# Substitutions in an antibody Fv against a Catenulispora kinase

## The starting design

The starting design is an antibody Fv set against a putative anti-sigma regulatory factor, a serine/threonine protein kinase from Catenulispora. All structures and outcomes here are computational predictions, and real binding may differ.

Target: MTQSVEAAPRHSRIRTQRGPSAVLTVPARKDYVVIIRSAVAQLAACAGFTTREISDLRLAVNEACALLVTGQQSTGVIECRADVGAALNDAPGDVLRVTLAAPTGAFDTPDTDGLGWTMMTALVDAVAWAQDGVTARVDLKVRRGVRTG

Starting Fv: VH: DVQLQESGPSLVKPSQTLSLTCSVTGDSISLDSWSWIRKFPGNRLEYMGYVFYTGDTYYNPSLKSRISITRDTSKNQYYLDLNSVTTEDTATYYCANLTDGYWGQGTLVTVSA VL: DIVLTQSPATLSVTPGNSVSLSCRASQSIGSLLHWYQQKSHESPRLLIKFASLRESGIPSRFSGSGSGTDFTLSINSVETEDFGMYFCQQGLRLPYTFGGGTKLEIK

The predicted pose of the binder on its target:
Amino acid sequence: MTQSVEAAPRHSRIRTQRGPSAVLTVPARKDYVVIIRSAVAQLAACAGFTTREISDLRLAVNEACALLVTGQQSTGVIECRADVGAALNDAPGDVLRVTLAAPTGAFDTPDTDGLGWTMMTALVDAVAWAQDGVTARVDLKVRRGVRTG
Amino acid sequence: DVQLQESGPSLVKPSQTLSLTCSVTGDSISLDSWSWIRKFPGNRLEYMGYVFYTGDTYYNPSLKSRISITRDTSKNQYYLDLNSVTTEDTATYYCANLTDGYWGQGTLVTVSA
Amino acid sequence: DIVLTQSPATLSVTPGNSVSLSCRASQSIGSLLHWYQQKSHESPRLLIKFASLRESGIPSRFSGSGSGTDFTLSINSVETEDFGMYFCQQGLRLPYTFGGGTKLEIK
Repeated sequence: MTQSVEAAPRHSRIRTQRGPSAVLTVPARKDYVVIIRSAVAQLAACAGFTTREISDLRLAVNEACALLVTGQQSTGVIECRADVGAALNDAPGDVLRVTLAAPTGAFDTPDTDGLGWTMMTALVDAVAWAQDGVTARVDLKVRRGVRTG
Repeated sequence: DVQLQESGPSLVKPSQTLSLTCSVTGDSISLDSWSWIRKFPGNRLEYMGYVFYTGDTYYNPSLKSRISITRDTSKNQYYLDLNSVTTEDTATYYCANLTDGYWGQGTLVTVSA
Repeated sequence: DIVLTQSPATLSVTPGNSVSLSCRASQSIGSLLHWYQQKSHESPRLLIKFASLRESGIPSRFSGSGSGTDFTLSINSVETEDFGMYFCQQGLRLPYTFGGGTKLEIK
């Protein structure tokens, strides 16, 4: 359940109980990446992210998924979780976090030297990678409405 | 500005549980991944684990039977519990958001009889 | 676990001169290597992410290079505020691991 909480006299509580969210799983193949891109872009649009932020996010999600597809044996899946949360009081705006996870095995290192990695890190506010031997994860973070230009 | 601040006891006796709080201001812990890291005497750093915004956790296998990381999103705080401490757990403990590179100031915890 | 070996352990330099600090990984980590500075009684400060991406607010005299197993942090024309400890961290595999540090001190 998505909820805005209003409090009198001033909204001093954290407003992060639940924002718009999506969870989906697709085959780890490039033909299915469009489903993830579309879902994340639509969530961002519904949450009021700008056209530029949505365009940059789509490209970053595309590159993140490409890393996970490239690192896979051909039978895996990608799980995508996307969540929007409000920042605390006086913070610039809402934050969209996208987590992409795949069971890519412990042995593959992502191609971090390629143009795709560079684009991904330039297009969103933060990127993180984590790998624990059986699962690889990419986290992307976009802050709403604070980037000008 | 995002700020992280560790709090808790500076002295803990062997076999007890070390309990620390990280208070976060300027950002919400209901998003992101929130970590604990410690620095031993001699400057060796050890990654202890995280709590993810979904509530899922990761713990360093070296600590897995002793460590618990929890959160309270209504207070914007997350917590470290380390059970059955010994003098080898004496360290400066940091909370951190490694995705954005924010660290607390650190708090020294001494384990001594 | 991935071991990060930093060298030298201590580096003495006269302000104005340039230095390079080394971090070597026990296995390839691509470009998932981050550099921190920590001065006495302060929290670590992220300088470089992903081997070569300077964080916002970090002076241009700091630069990072390398990929795979060998990484370098370079400081051109060291200033007096640059003295302190420097750590590398790998961001590929959990648990994340840190190098042992290089102390940069005034000569």

Binder residues carry H: (heavy) or L: (light), and unprefixed residues are the target's. Numbering is sequential along each chain, not an antibody scheme.

The heavy chain lies across the target's strands. H:D27 forms a salt bridge with R143, H:D32 with R97 and K141, and H:D100 with K141, while H:F52 and H:Y53 cover neighbouring strand residues. The light chain meets helix residues W117 and T121, the loop from T109 to D113, and the strand from V127 to Q131.

Each candidate is made from, and compared with, the template: the best design so far.

## H:F52D + L:L32G + L:G91Y

Problem: What follows from H:F52D + L:L32G + L:G91Y?

Solution: The candidate is a far poorer predicted binder and cannot be placed reliably. In the template, H:F52 covers T99, R137 and D139, and L:L32 nestles against T112, W117 and W129. Aspartate and glycine probably give up that surface, while tyrosine may crowd L:91. The effects cannot be separated.

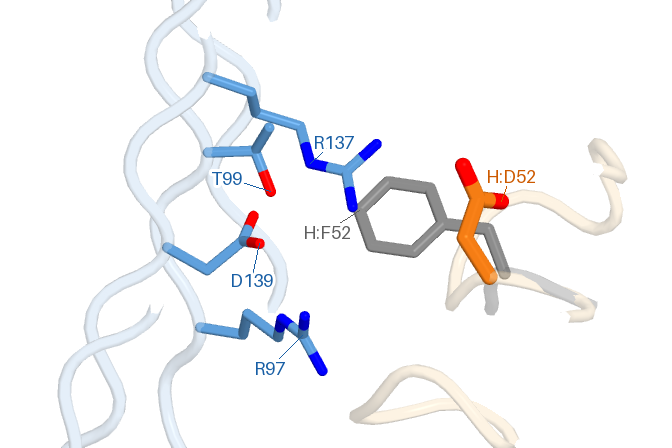
H:F52D overlaid on the template pose near R97, T99, R137 and D139, with the old side chain gray, the new one orange and target residues blue. In every panel, a dashed line is a polar contact in that particular model; the text follows the consensus of the predictions, so the two can differ.

## H:D27Q + H:D32L

Problem: How does H:D27Q + H:D32L fare?

Solution: It is a much poorer predicted binder, with no dependable pose. Both substitutions remove negative charge facing basic residues: R143 for H:D27, and R97 and K141 for H:D32. Losing these salt bridges is a plausible cause.

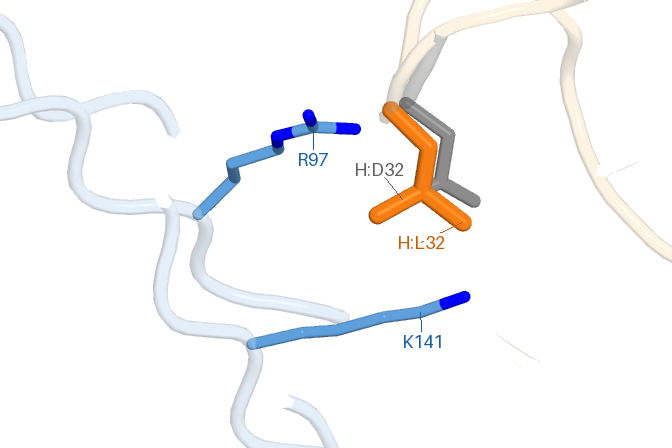
H:D32L overlaid on the template pose, with R97 and K141.

## L:I29V + L:G91S

Problem: What does L:I29V + L:G91S do?

Solution: Predicted binding is about the same, and the template stays. Before and after, L:29 only grazes T109 and L:91 only grazes W129. Nearby, L:L92 trades its backbone hydrogen bond with Q131 for one to W129.

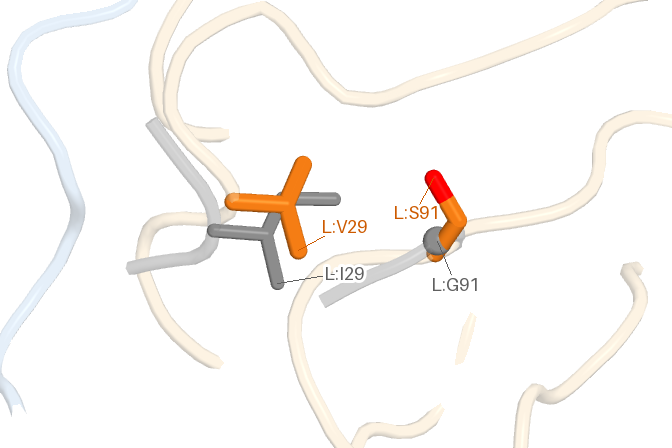
L:I29V and L:G91S, with no target residue near enough to draw.

## L:S31Y + L:L32I + L:R93Y

Problem: How does the target receive L:S31Y + L:L32I + L:R93Y?

Solution: The result is a far poorer predicted binder whose placement is uncertain. L:S31 hydrogen-bonds to T112 and D113, and L:R93 rests on Q131; tyrosine reshapes both sites. Isoleucine branches closer to the backbone than leucine and may fit less well against W117 and W129.

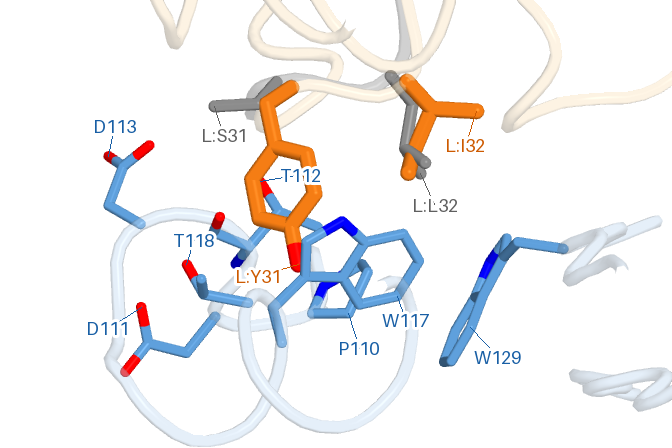
L:L32I and L:S31Y overlaid on the template pose, with P110, T112, D113, W117 and W129.

## L:F50Y + L:Y96R

Problem: What comes of L:F50Y + L:Y96R?

Solution: This pair makes a much poorer predicted binder, without a trustworthy pose. Tyrosine brings a hydroxyl to the largely nonpolar contact of L:F50 with W117, T121 and V127. Arginine replaces the L:Y96 side chain that hydrogen-bonds to the W129 backbone. Either could be responsible.

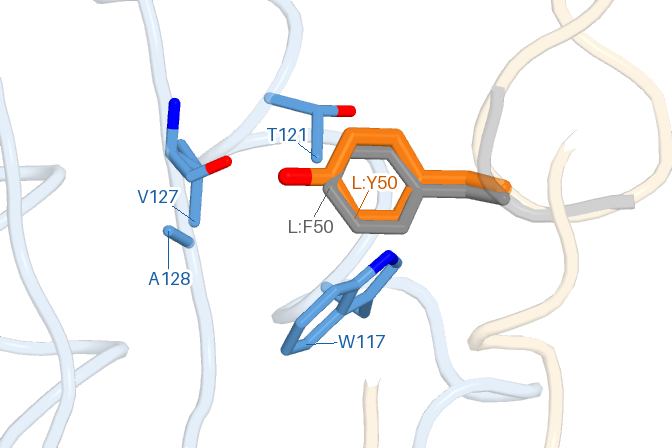
L:F50Y overlaid on the template pose, with W117, T121, V127 and A128.

## H:D27G + L:L32Y

Problem: Where does H:D27G + L:L32Y lead?

Solution: Again the candidate is a far poorer predicted binder, and no clear pose emerges. Glycine cannot pair with R143, and tyrosine may be too large between T112, W117 and W129. Smaller, differently branched and larger replacements for L:L32 have now all fared badly, though never alone.

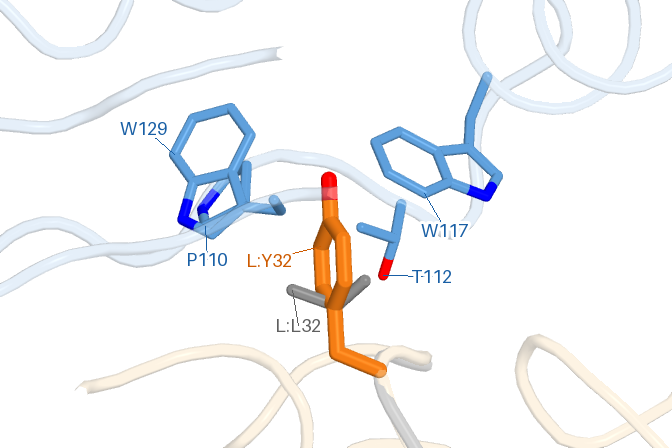
L:L32Y overlaid on the template pose, with P110, T112, W117 and W129.

## H:T54E + L:G91S

Problem: What is the effect of H:T54E + L:G91S?

Solution: The candidate is a better predicted binder and becomes the template, with both substitutions. Threonine in CDR-H2 hardly reaches R81, but the longer, negative glutamate forms a salt bridge with it. H:L31 also gains a backbone hydrogen bond to R97. L:S91 still only brushes W129 and was part of a neutral pair earlier, so glutamate is the likelier contributor.

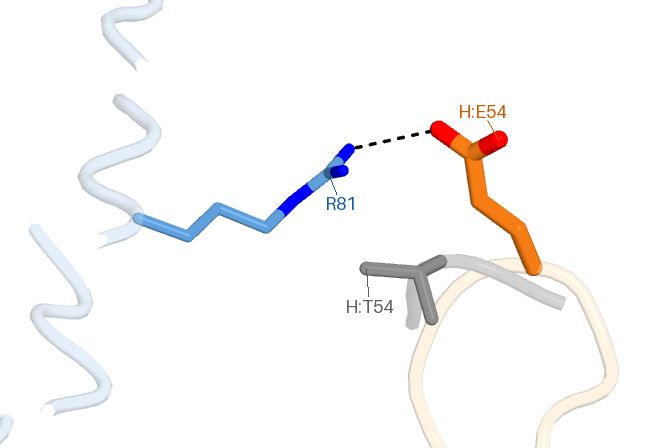
H:T54E with R81.

## H:S33E + L:I29L

Problem: How does H:S33E + L:I29L compare?

Solution: It proves a far poorer predicted binder, with no reliable placement. H:S33 only skims R97 and L:I29 only skims T112, so the old contacts do not explain this. Glutamate might be cramped here, or leucine might disturb CDR-L1.

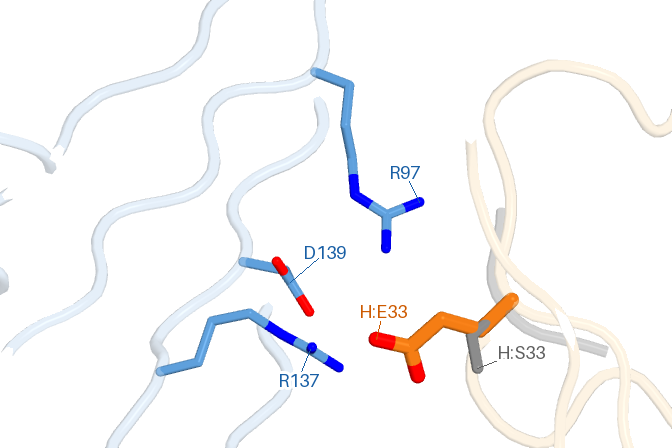
H:S33E overlaid on the template pose, with R97, R137 and D139.

## L:L53Q + L:R93Q

Problem: What happens with L:L53Q + L:R93Q?

Solution: A better predicted binder results, and both glutamines enter the template. L:L53 simply leans on T121, whereas glutamine's amide hydrogen-bonds to this polar helix residue. L:93 gives up its hydrogen bond to the D108 backbone and keeps only faint contacts. Its neighbour L:L92 meets T109 and switches its backbone bond from W129 back to Q131. Either substitution may carry the gain.

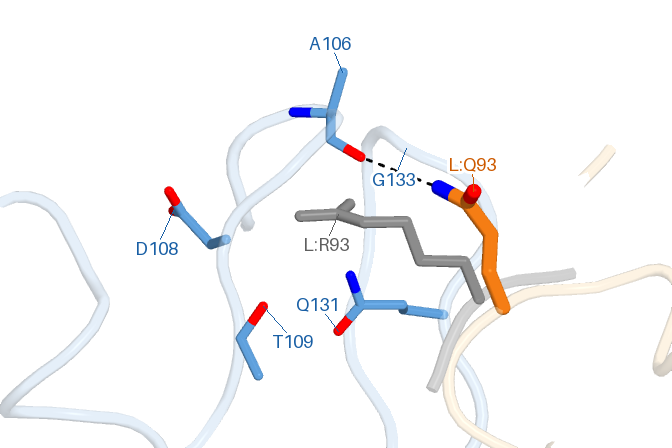
L:R93Q with A106, D108, T109, Q131 and G133.

## H:T99N + L:S91G

Problem: What does H:T99N + L:S91G change?

Solution: The candidate is a comparable predicted binder, so the template stands. Asparagine sits against A128 as threonine does, and L:91 stays marginal. H:Y53 loses contact with D83 at no evident net cost.

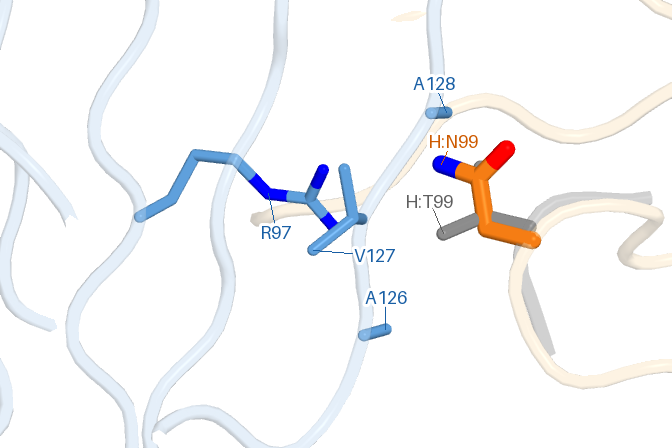
H:T99N with R97, A126, V127 and A128.

## H:S30N + H:D32S + L:F50Y

Problem: How does H:S30N + H:D32S + L:F50Y turn out?

Solution: It is a far poorer predicted binder, in a shifted pose. H:S32 hydrogen-bonds to R97 but cannot replace the salt bridges to R97 and K141, a likely cost. L:Y50 stays against W117 and T121, exchanging its packing with V127 for a hydrogen bond to that residue's backbone. H:N30 merely grazes R18. Elsewhere, L:S67 loses its bond to D113.

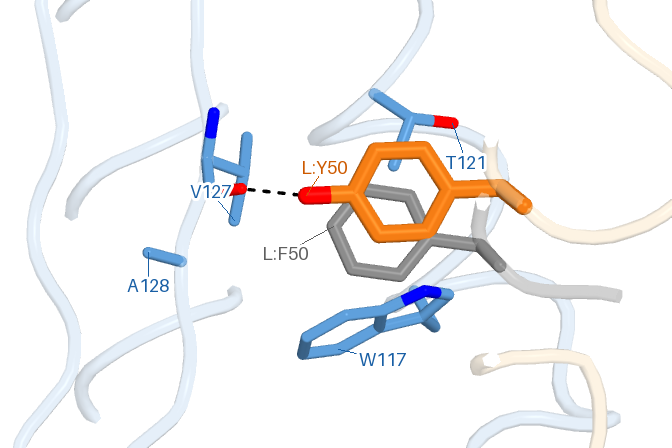
L:F50Y with W117, T121, V127 and A128.

## L:F50V + L:L92S + L:Y96L

Problem: What results from L:F50V + L:L92S + L:Y96L?

Solution: The Fv becomes a much poorer predicted binder and finds no convincing pose. Valine offers less surface to W117, T121 and V127, as does serine to T109, P110 and Q131. Leucine has no hydroxyl for the W129 backbone. These losses may add up.

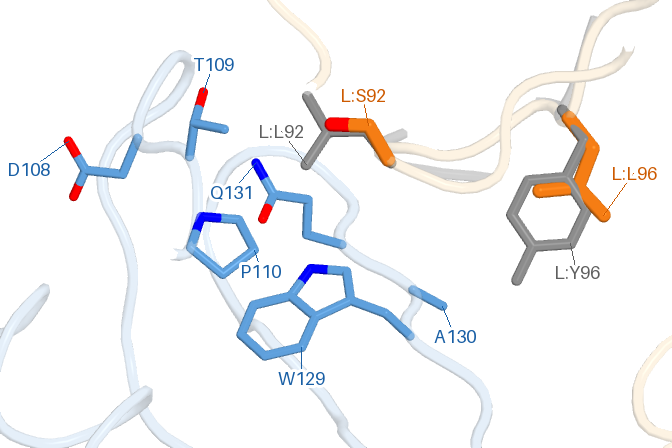
L:L92S and L:Y96L overlaid on the template pose, with T109, P110, W129 and Q131.

## L:S28T + L:S31T

Problem: How does L:S28T + L:S31T perform?

Solution: Predicted binding is essentially unchanged, and neither substitution is kept. L:28 remains on the fringe, by T109. L:T31 retains a hydroxyl and adds hydrogen bonding and packing with T112, but lets go of D113, apparently an even trade.

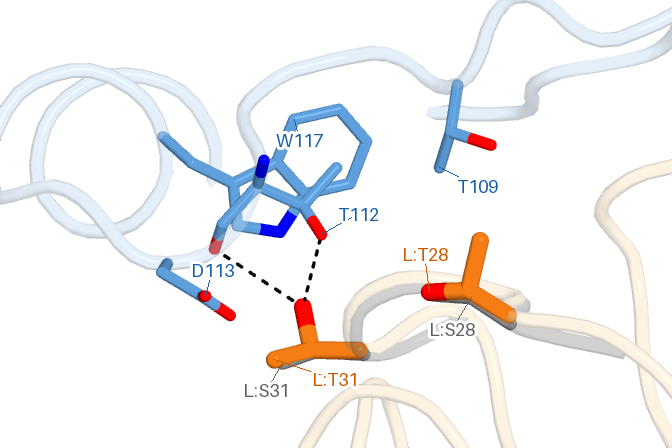
L:S31T and L:S28T with T109, T112, D113 and W117.

## H:D27W + L:S31Y

Problem: What do we get from H:D27W + L:S31Y?

Solution: We get a poorer predicted binder. Tryptophan lies along K141 and R143 in place of the R143 salt bridge. Tyrosine spreads over T112, D113 and W117 and bonds to the loop's backbone, while L:S67 loses D113 and L:L92 loses T109. The added aromatic surface seems not to repay these losses.

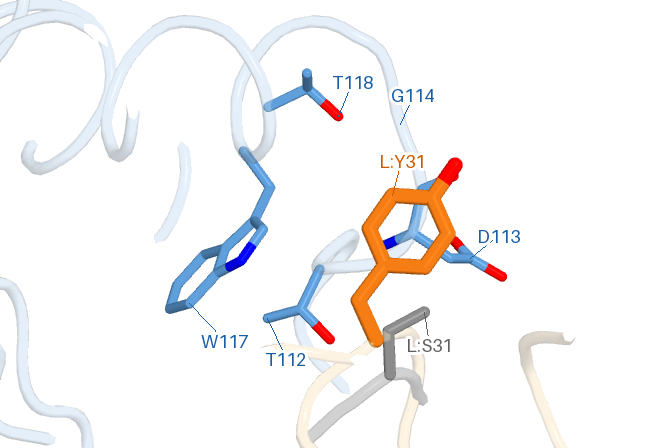
L:S31Y with T112, D113, G114, W117 and T118.

## H:Y53N + L:S31T

Problem: Where does H:Y53N + L:S31T stand?

Solution: This is a poorer predicted binder. H:Y53 lies over R81, D83 and R97 and hydrogen-bonds to D83; the shorter asparagine scarcely reaches them. H:L31 also loses V84 and its backbone bond to R97. L:T31 again bonds to T112 and was tolerated before, so the missing ring is the probable cause.

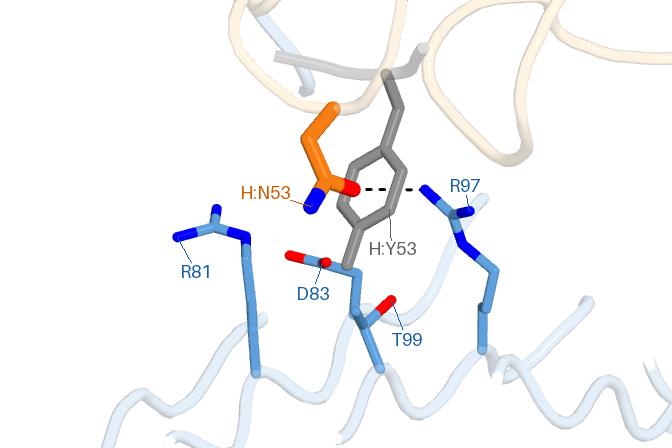
H:Y53N with R81, D83, R97 and T99.

## H:S28G + H:D100F + L:L92R

Problem: What follows from H:S28G + H:D100F + L:L92R?

Solution: The candidate is a better predicted binder, and all three substitutions join the template. The pose shifts. H:S28 rested on L88, whereas the H:G28 backbone hydrogen-bonds to D94 and K141, perhaps helped by glycine's flexibility. L:R92 keeps P110, hydrogen-bonds to Q131 and reaches W129 through its backbone. H:F100 makes no lasting contact, and the salt bridges from H:100 to K141 and H:D27 to R143 both disappear, so neither is essential in this pose. No single substitution can be credited.

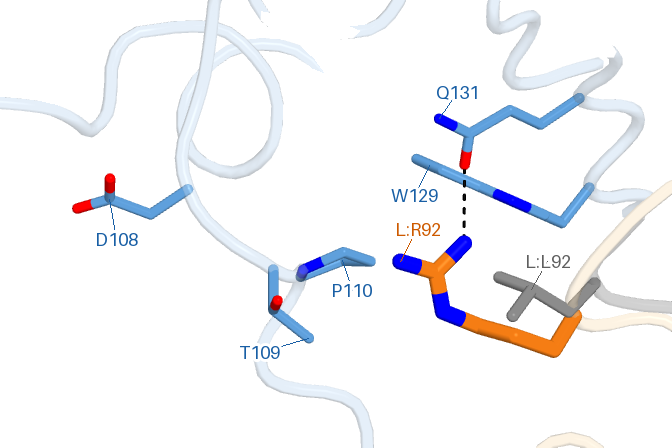
L:L92R with D108, T109, P110, W129 and Q131.

## H:L31F + L:S91G

Problem: What does H:L31F + L:S91G bring?

Solution: It gives a far poorer predicted binder. Phenylalanine keeps leucine's contacts with D83, V84, G85 and R97, but the pose moves: H:G28 loses D94, and H:F52 loses T99 and D139. L:91 remains peripheral, and its glycine was tolerated earlier, so the larger ring may be displacing the heavy chain.

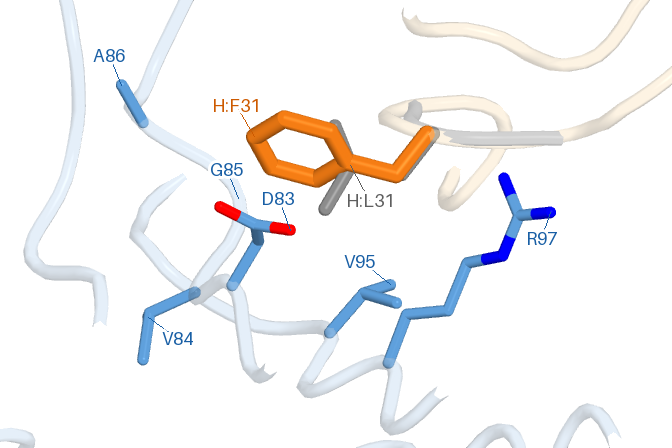
H:L31F with D83, V84, G85, A86, V95 and R97.

## The best design

The best design carries H:S28G + H:T54E + H:D100F + L:L53Q + L:G91S + L:L92R + L:R93Q. It is a far better predicted binder than the start, with a confidently modelled interface.

Final Fv: VH: DVQLQESGPSLVKPSQTLSLTCSVTGDGISLDSWSWIRKFPGNRLEYMGYVFYEGDTYYNPSLKSRISITRDTSKNQYYLDLNSVTTEDTATYYCANLTFGYWGQGTLVTVSA VL: DIVLTQSPATLSVTPGNSVSLSCRASQSIGSLLHWYQQKSHESPRLLIKFASQRESGIPSRFSGSGSGTDFTLSINSVETEDFGMYFCQQSRQLPYTFGGGTKLEIK

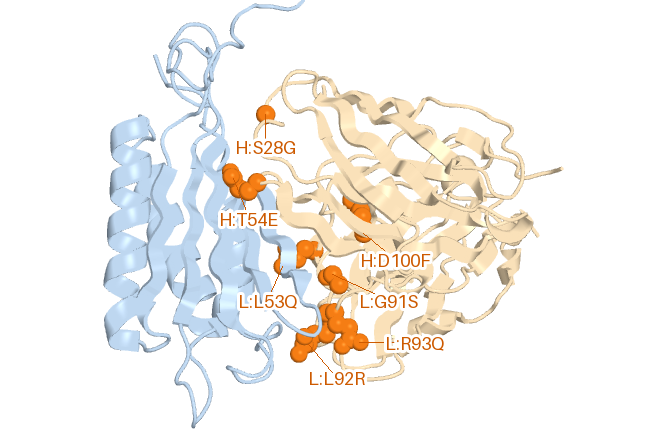
The whole final complex, with the target pale blue, the binder pale orange and side chains that differ from the start as orange spheres.

## What this target wants

Because substitutions came in groups, these preferences are inferences.

On the charged strands, the predictions favor well-placed acids: H:D32 for R97 and K141, H:D56 for R137, and H:E54 beside R81, although that last pair ends in close contact rather than a salt bridge. Aromatic H:F52 and H:Y53 cover this face, with leucine at H:31 and glycine at H:28.

Around W117 and W129, they favor nonpolar L:L32 and L:F50. Polar partners suit the edges: a small hydroxyl residue at L:31 for the T112 loop, L:Q53 for T121, L:R92 for Q131 and L:Y96 for the W129 backbone.

The predictions discourage neutralizing H:D32, shrinking H:F52 or H:Y53, replacing L:L32, L:F50 or L:Y96, and adding bulk at H:31, H:33 or L:31. More contact alone does not make a better predicted binder.